# Mutating a nanobody against an archaeal PqqD family protein

The target is a PqqD family protein from Archaeoglobales, or possibly one domain of it. The site is largely helical, with a hydrophobic patch bordered by acidic residues and a few strand and loop positions. The binder is a 120-residue nanobody. Every structure and binding effect here comes from computation rather than measurement.

Target sequence: MFLPIPGSKPRKWMRIVIHAVENKWFDDYGEFYTYVIKNADIIEIVDEEDLVHDIMKSVKAWIEDGNSIDQLRELIAIVYGIPEKFIDDILEKVKAELGLVEVQGMLLDPDY

Starting nanobody: QVQLQESGGGLVQAGGSLRLSCAASGSIFNIVAMGWYRQAPGKQRELLASINNVGTTYYADSVKDRFTISRDNAKNTVYLQINSLKPEDTAVYYCNSYKFEGPYRLERYWGQGTQVTVSS

Co-folded model of the target and the binder:
């Protein structure tokens, strides 16, 4: 799973493996982040630019598979383990870099 | 390098059930998610379900009341239980996996598929 590091500029993300998951409710990301770093192994730290670039490759493949924008959100969440509250921010960056527009729940290249 | 082997397909009567299996082998370290697609002749493939290594699941709306994905972490195997089968569920069912082969390099792997045929 990928989690943004609070206060990092430019933003950085940790790739982590969490060993124990409880159904806990957190009111803010800072509380959630503190819980995770106590209960997870950090595999690597990556710059957001590089993470977005990797997600762009996956999104291109998922669009070719015929997935809707809602399915792209779920695939990013499942495959990258990105928290729901950051998914739209990531997807907007991917859309901007690829020059894609949303039409009827699908992401399309307007030049095609 | 990941090899995926699907099994459990076959011919079944409408209203019946099947349990599909997908075993991952080879270099399976850093597989982060697995899932199921299907493709009927002349149709675009469609995503059915996905599961990650912490047990988070996704189901397409068309199947979420009838299909269940699960994972046996010890065997690196995912299952798709497909219930209340209809003739329109007739397709080749494909397993896939997502693996980090290195920093910033997510790769996906596909099985060869298993045929599911639902007779009326």
């Amino acid at each position: 799973m990928f989690l943004p590091i609070p206060g990092s500029k430019p933003r950085k993300w940790m790739r982590i493996v969490i060993h124990a998951v409880e159904n806990k409710w957190f009111d803010d990301y800072g509380e959630f982040y503190t819980y995770v770093i106590k209960n997870a192994d950090i595999i690597e730290i990556v710059d957001e630019e590089d993470l977005v670039h990797d997600i762009m490759k996956s999104v291109k493949a998922w669009i070719e598979d015929g997935n809707s924008i809602d399915q792209l959100r779920e695939l990013i969440a499942i495959v990258y383990g990105i928290p729901e509250k950051f998914i739209d921010d990531i997807l907007e960056k991917v859309k901007a870099e690829l020059g894609l527009v949303e039409v009827q729940g699908m992401l399309l290249d307007p030049d095609y | 390098q990941v090899q995926l082997q699907e099994s459990g397909g076959g011919l079944v009567q409408a209203g019946g059930s099947l349990r599909l299996s997908c075993a991952a082998s080879g270099s399976i370290f850093n597989i982060v998610a697995m899932g199921w697609y299907r493709q009927a002749p002349g149709k675009q493939r469609e995503l059915l379900a996905s599961i990650n290594n912490v047990g988070t699941t996704y189901y397409a709306d068309s199947v979420k009341d009838r299909f269940t994905i699960s994972r046996d972490n010890a065997k690196n195997t995912v299952y798709l239980q497909i219930n209340s089968l209809k003739p329109e569920d007739t397709a080749v069912y494909y397993c896939n996996s997502y693996k980090f082969e290195g920093p910033y390099r997510l790769e996906r792997y596909w099985g060869q598929g298993t045929q599911v045929t639902v007779s009326s």

Numbering runs sequentially along each chain, without an antibody numbering scheme. Mutations are always in the nanobody, whose three binding loops are CDR1, CDR2 and CDR3. Each trial alters the template, meaning the best design so far, and is compared with it.

## Alanine 33 to serine

Is binding preserved with alanine 33 changed to serine? No, it is predicted to fall sharply. In CDR1, Ala33 rests against the target's Val79. The variant has no reliable pose, but a hydroxyl plausibly suits this nonpolar contact less well than a methyl group.

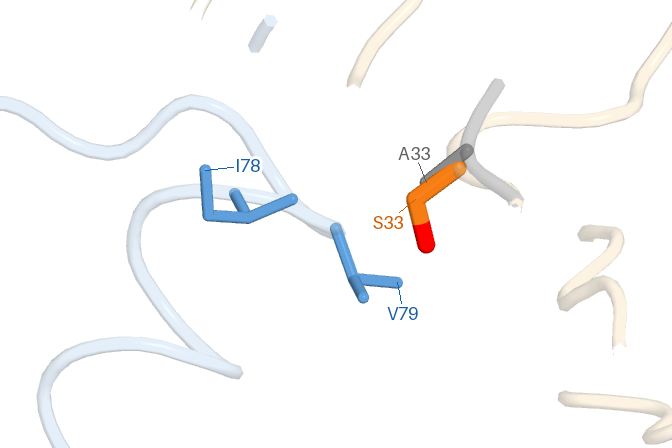
Alanine 33 to serine, overlaid on the template's pose near Ile78 and Val79, with the old side chain gray, the new one orange and target residues blue. Dashes in these pictures mark polar contacts in a single prediction; the text goes by what most predictions agree on, which may be fewer bonds.

## Alanine 33 to leucine

Where does alanine 33 to leucine land relative to the template? Far below it in predicted binding, with no dependable placement. Leucine keeps the hydrophobic character but adds three carbons. Together with serine, this suggests that the space beside the target's Val79 is both nonpolar and tight.

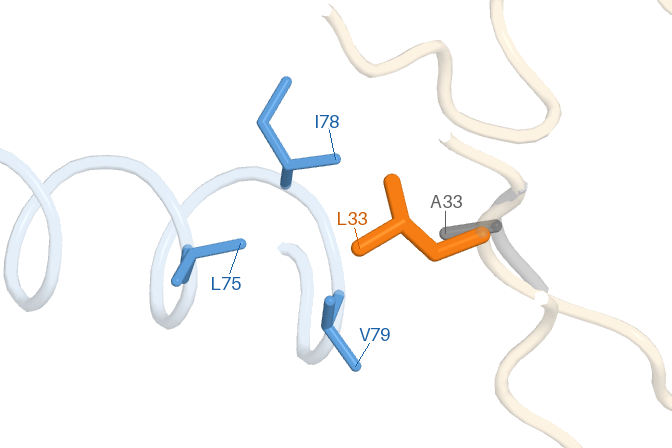
Alanine 33 to leucine, overlaid on the template's pose near the target's Leu75, Ile78 and Val79.

## Asparagine 52 to lysine

What happens when the binder carries asparagine 52 to lysine? Predicted binding deteriorates greatly, and the pose becomes uncertain. Asn52, in CDR2, lies against the target's Ile78 and hydrogen-bonds to its backbone. Lysine can donate hydrogen bonds too, but is probably too long to reproduce this one.

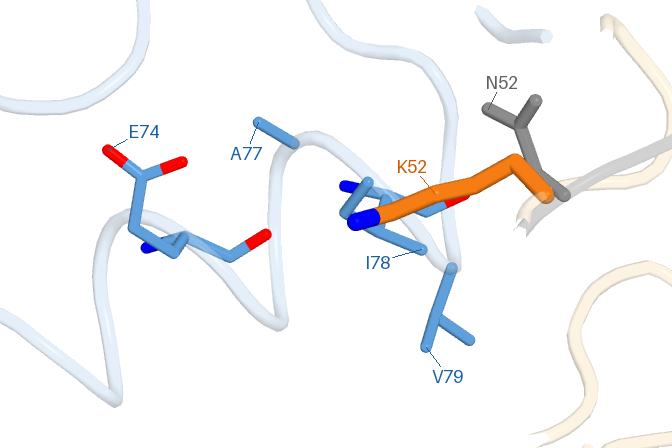
Asparagine 52 to lysine, overlaid on the template's pose near the target's Glu74, Ile78 and Val79.

## Leucine 106 to lysine

If I change leucine 106 to lysine, does binding go down? Yes, it is predicted to drop steeply. Leu106, in CDR3, contacts the target's Val79 and Tyr80. No trustworthy pose emerges, perhaps because a full charge is costly to shield from water beside those residues.

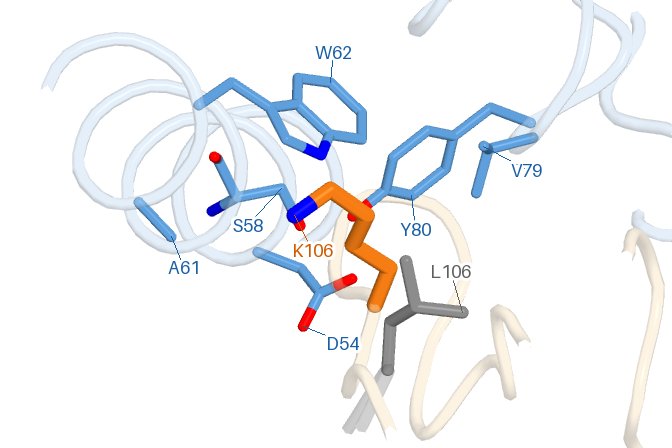
Leucine 106 to lysine, overlaid on the template's pose near the target's Ser58, Val79 and Tyr80.

## Arginine 108 to glycine

Does binding survive arginine 108 to glycine? The prediction is a large loss, with no settled pose. Arg108, in CDR3, leans on the target's Ala61 and forms a salt bridge with Asp65. Glycine has no side chain for either job and may also loosen the loop.

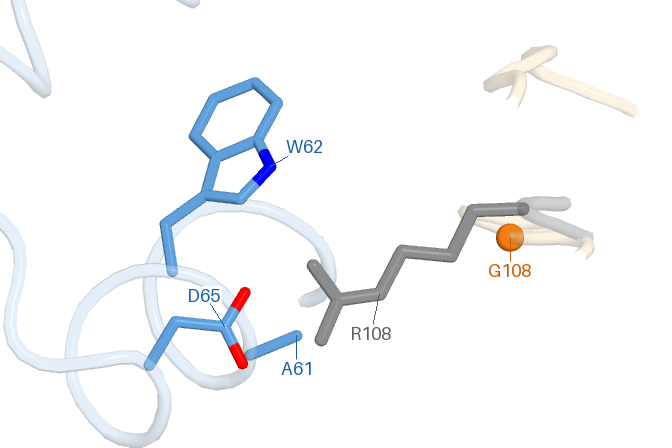
Arginine 108 to glycine, overlaid on the template's pose near the target's Ala61, Trp62 and Asp65.

## Tyrosine 98 to tryptophan

Where does tyrosine 98 to tryptophan stand against the template? Far lower in predicted binding. Tyr98, in CDR3, touches the target's Trp62 and Val79 and hydrogen-bonds to Trp62. The variant cannot be placed with confidence; tryptophan's double ring, though still aromatic, may fit this spot poorly.

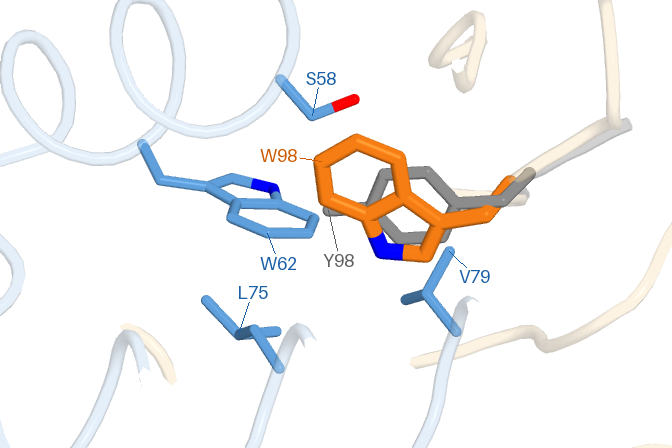
Tyrosine 98 to tryptophan, overlaid on the template's pose near the target's Trp62, Leu75 and Val79.

## Tyrosine 98 to lysine

What does tyrosine 98 to lysine do to binding? Predicted binding deteriorates, and the nanobody adopts a different pose. Instead of meeting the target's Trp62 and Val79, the lysine forms a salt bridge with Glu74 and lies along Leu75 and Ile78. The new charge pair apparently does not repay the loss of the original fit.

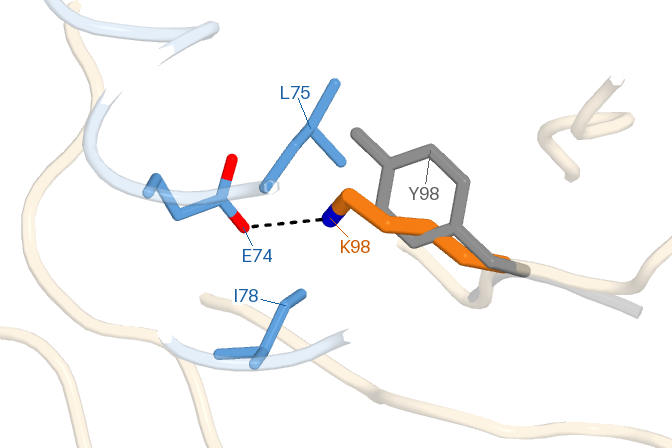
Tyrosine 98 to lysine, with the old binder laid onto the new pose, near the target's Glu74, Leu75 and Ile78.

## Threonine 56 to serine

If I swap threonine 56 to serine, does binding fall? Yes, heavily in the prediction, and no clear pose remains. Thr56, in CDR2, sits against the target's Ile78. Serine lacks only a methyl group, which may supply that contact, but this hardly explains so large an effect.

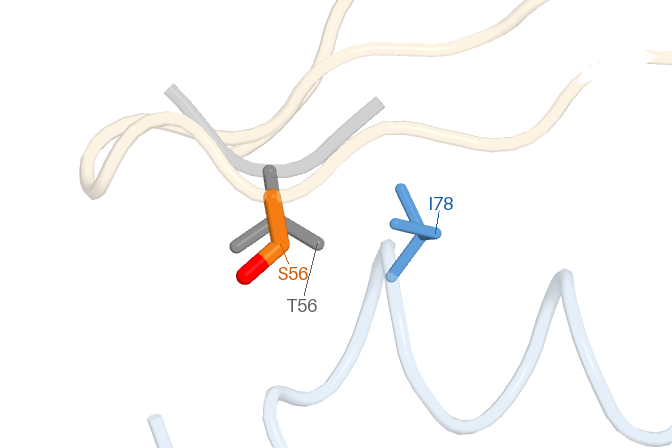
Threonine 56 to serine, beside the target's Ile78.

## Asparagine 52 to glutamate

Is binding preserved with asparagine 52 to glutamate? No, it is predicted to be much reduced, and the placement is unreliable. Glutamate is longer than asparagine and, when charged, cannot donate a hydrogen bond. Like lysine, it probably fails to match the amide's fit to the target's Ile78 backbone.

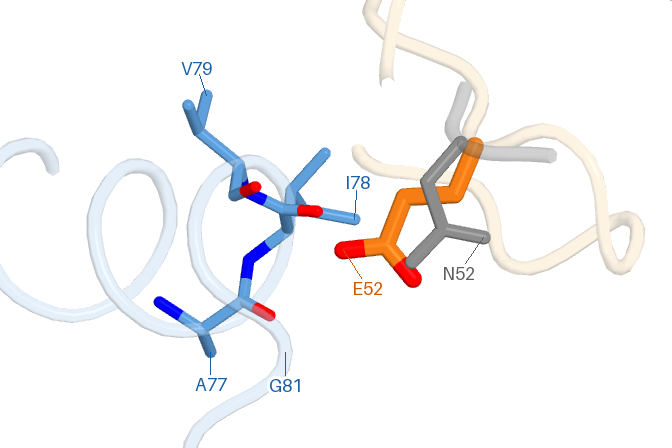
Asparagine 52 to glutamate, overlaid on the template's pose near the target's Ala77, Ile78 and Val79.

## Arginine 108 to isoleucine

Where does arginine 108 to isoleucine land? Far beneath the template in predicted binding, without a credible pose. Isoleucine could in principle cover the target's Ala61, but has no charge to offer Asp65. Hydrophobic bulk alone seems insufficient here.

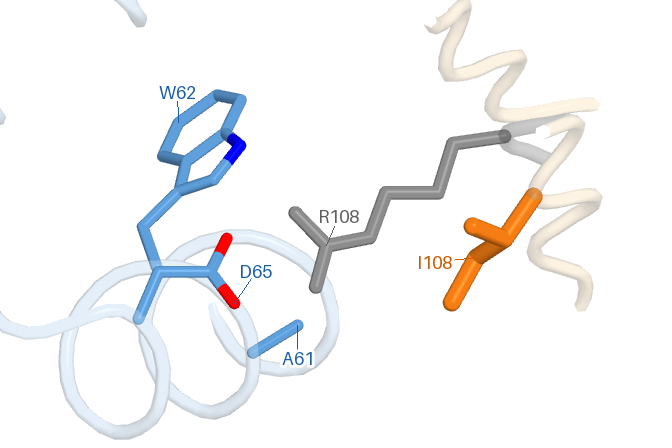
Arginine 108 to isoleucine, overlaid on the template's pose near the target's Ala61, Trp62 and Asp65.

## Arginine 108 to glutamine

What happens with arginine 108 to glutamine? Binding is expected to deteriorate severely, and the pose is again unresolved. Glutamine is polar but shorter and neutral. Glycine, isoleucine and glutamine all forfeit the salt bridge to the target's Asp65, suggesting that arginine's charge and reach matter.

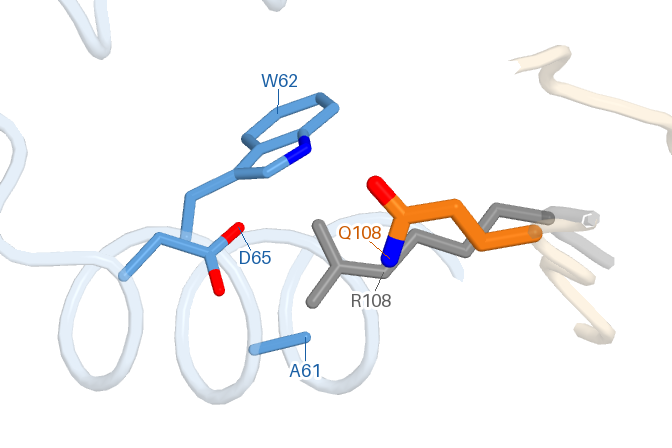
Arginine 108 to glutamine, overlaid on the template's pose near the target's Ala61, Trp62 and Asp65.

## Valine 32 to leucine

If I introduce valine 32 to leucine, does binding go down? Yes, the computed drop is large, with no secure placement. Val32, in CDR1, only grazes the target's Val79, so contacts explain little. Leucine's different branching might disturb the loop's shape.

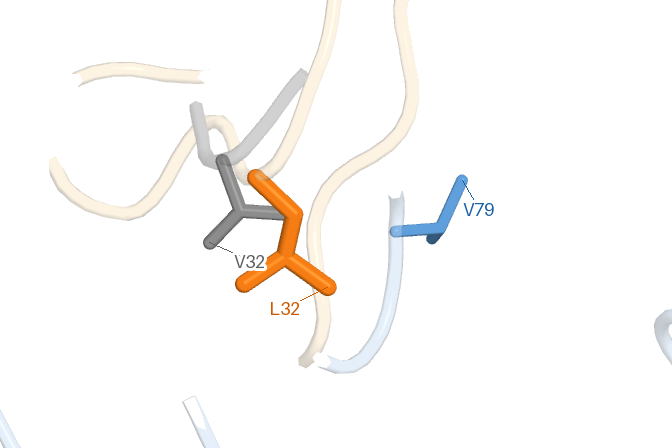
Valine 32 to leucine, overlaid on the template's pose near the target's Val79.

## Tyrosine 104 to threonine

Is binding preserved with tyrosine 104 to threonine? Preserved and improved, according to the prediction. Tyr104, in CDR3, contacts the target's Val46 and Asp50. Threonine keeps both and adds Asp54, while the nanobody's framework Gln44 gains contact with the target's Asp65.

A compact side chain bearing a methyl and a hydroxyl may let the loop settle closer to this partly nonpolar, partly acidic surface. The variant becomes the template.

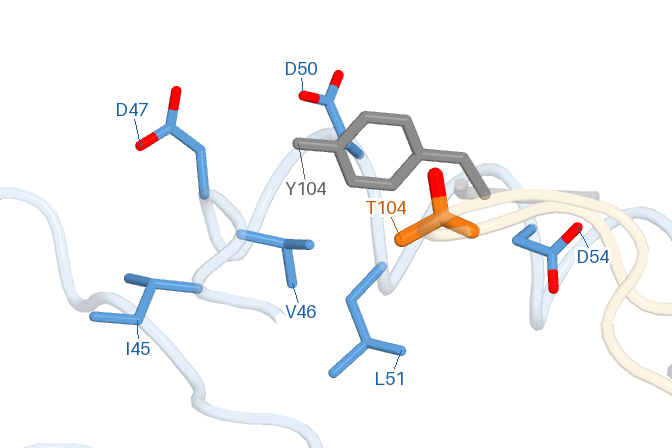
Tyrosine 104 to threonine, near the target's Val46, Asp50 and Asp54.

## Tyrosine 98 to asparagine

Where does tyrosine 98 to asparagine land relative to the new template? Far below it in predicted binding. Asparagine still touches the target's Val79 but loses both the packing and the hydrogen bond with Trp62, probably because it is too short.

Framework contacts suffer too. The nanobody's Tyr37 loses its hydrogen bond and packing with the target's Asp65, and its Gln44 loses a hydrogen bond to the target's Glu64 backbone.

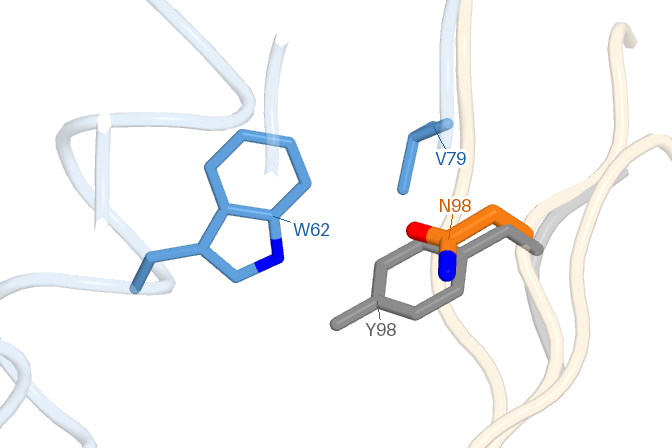
Tyrosine 98 to asparagine, near the target's Trp62 and Val79.

## Asparagine 52 to phenylalanine

What follows from asparagine 52 to phenylalanine? Modelled binding deteriorates greatly, leaving no convincing pose. A nonpolar ring might seem a natural partner for the target's Ile78, but it cannot make asparagine's hydrogen bond to the backbone and may crowd the helix.

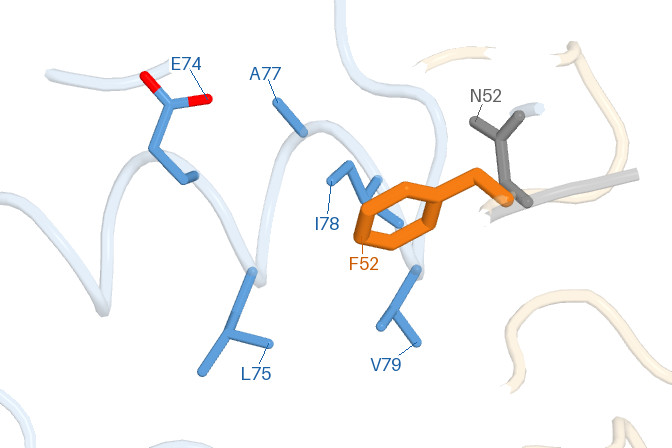
Asparagine 52 to phenylalanine, overlaid on the template's pose near the target's Leu75, Ile78 and Val79.

## Leucine 106 to glutamine

If I change leucine 106 to glutamine, does binding go down? No, it is predicted to go up. Glutamine retains leucine's contacts with the target's Val79 and Tyr80, along with the template's backbone hydrogen bond to the target's Asp54, and adds a hydrogen bond to Ser58. Its neutral amide seems to suit this boundary between polar and nonpolar surface in a way lysine's charge does not.

Elsewhere, the nanobody's Leu47 and Tyr58 gain contact with the target's Gln71, and its Tyr37 with the target's Asn67. Tyr37 gives up its hydrogen bond to the target's Asp65, and the nanobody's Gln44 releases the target's Glu64 and Asp65. This variant, which also carries Thr104, becomes the template.

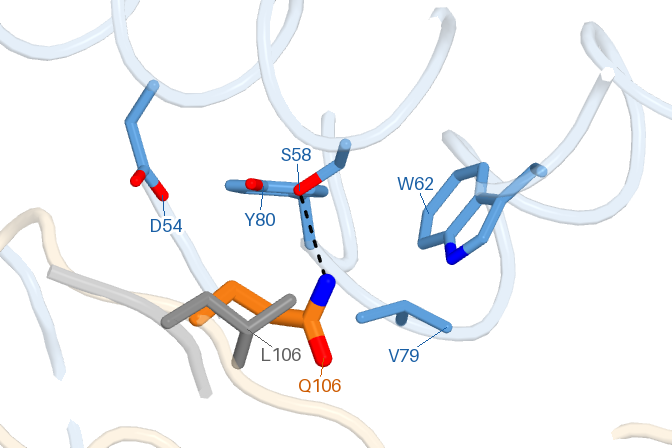
Leucine 106 to glutamine, near the target's Asp54, Ser58, Val79 and Tyr80.

## Asparagine 52 to leucine

Does binding hold up with asparagine 52 to leucine? No, it is predicted to weaken drastically, and the pose is in doubt. Leucine is close to asparagine in shape, so bulk is a less likely cause. The missing hydrogen bond to the target's Ile78 backbone could explain all four replacements here.

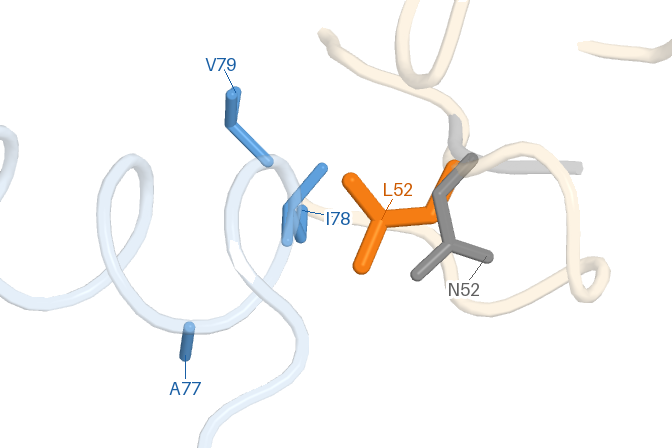
Asparagine 52 to leucine, overlaid on the template's pose near the target's Ala77, Ile78 and Val79.

## Tyrosine 98 to threonine

Where does tyrosine 98 to threonine land? Far under the template in predicted binding, with no firm pose. In this template, Tyr98 contacts the target's Trp62, Leu75 and Val79, without the earlier hydrogen bond. Threonine probably cannot span them. With tryptophan, lysine and asparagine also faring worse, the ring's particular size and shape seem important.

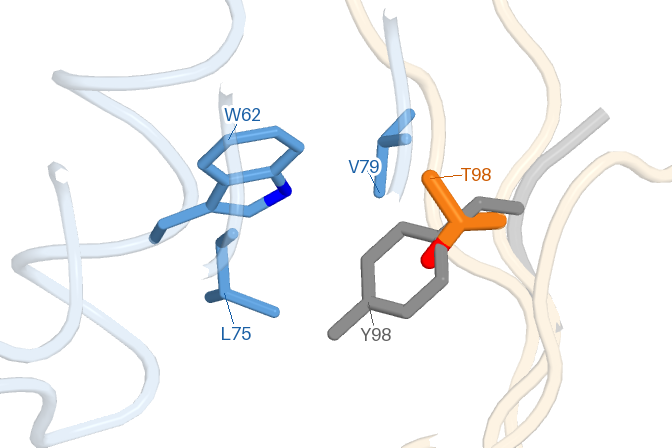
Tyrosine 98 to threonine, overlaid on the template's pose near the target's Trp62, Leu75 and Val79.

## What this target wants from a binder

The best design combines tyrosine 104 to threonine with leucine 106 to glutamine. Its predicted binding is far better than the starting nanobody's, and its interface is modelled with confidence.

Final nanobody: QVQLQESGGGLVQAGGSLRLSCAASGSIFNIVAMGWYRQAPGKQRELLASINNVGTTYYADSVKDRFTISRDNAKNTVYLQINSLKPEDTAVYYCNSYKFEGPTRQERYWGQGTQVTVSS

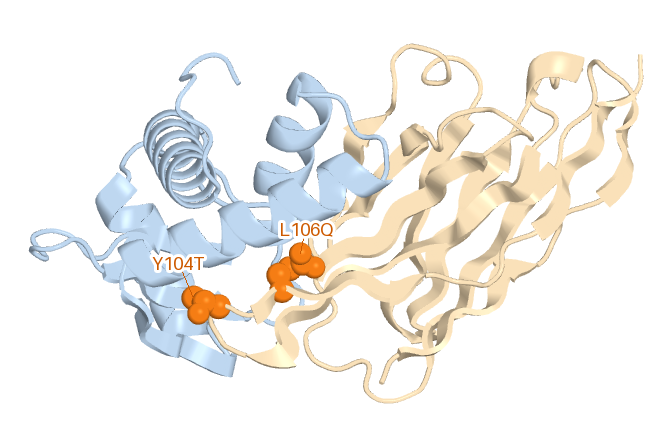
The whole final complex, with the target pale blue, the binder pale orange and the side chains that differ from the start as orange spheres.

The predictions favor a close fit around the target's Trp62, Leu75, Ile78 and Val79. On the nanobody, that means tyrosine at 98, small nonpolar alanine at 33 and asparagine at 52 to bond with the target's backbone. They also favor keeping Val32 and Thr56, for less obvious reasons. The nanobody's Phe100 covers the target's Phe2, Arg15 and Tyr80, but is untested, as are the framework contacts.

Around that patch, the predictions favor well-matched polar side chains: arginine at 108 for the target's Asp65, compact threonine at 104 beside the target's Val46, Asp50 and Asp54, and neutral glutamine at 106 to reach the target's Ser58 while still covering Val79 and Tyr80.

They disfavor extra bulk or polarity at 33, replacing the amide at 52 or the ring at 98, and removing the charge at 108. Although the site has many acidic residues, lysine at 52, 98 or 106 lowers predicted binding, so positive charge appears useful only when it meets a partner without disturbing the surrounding fit.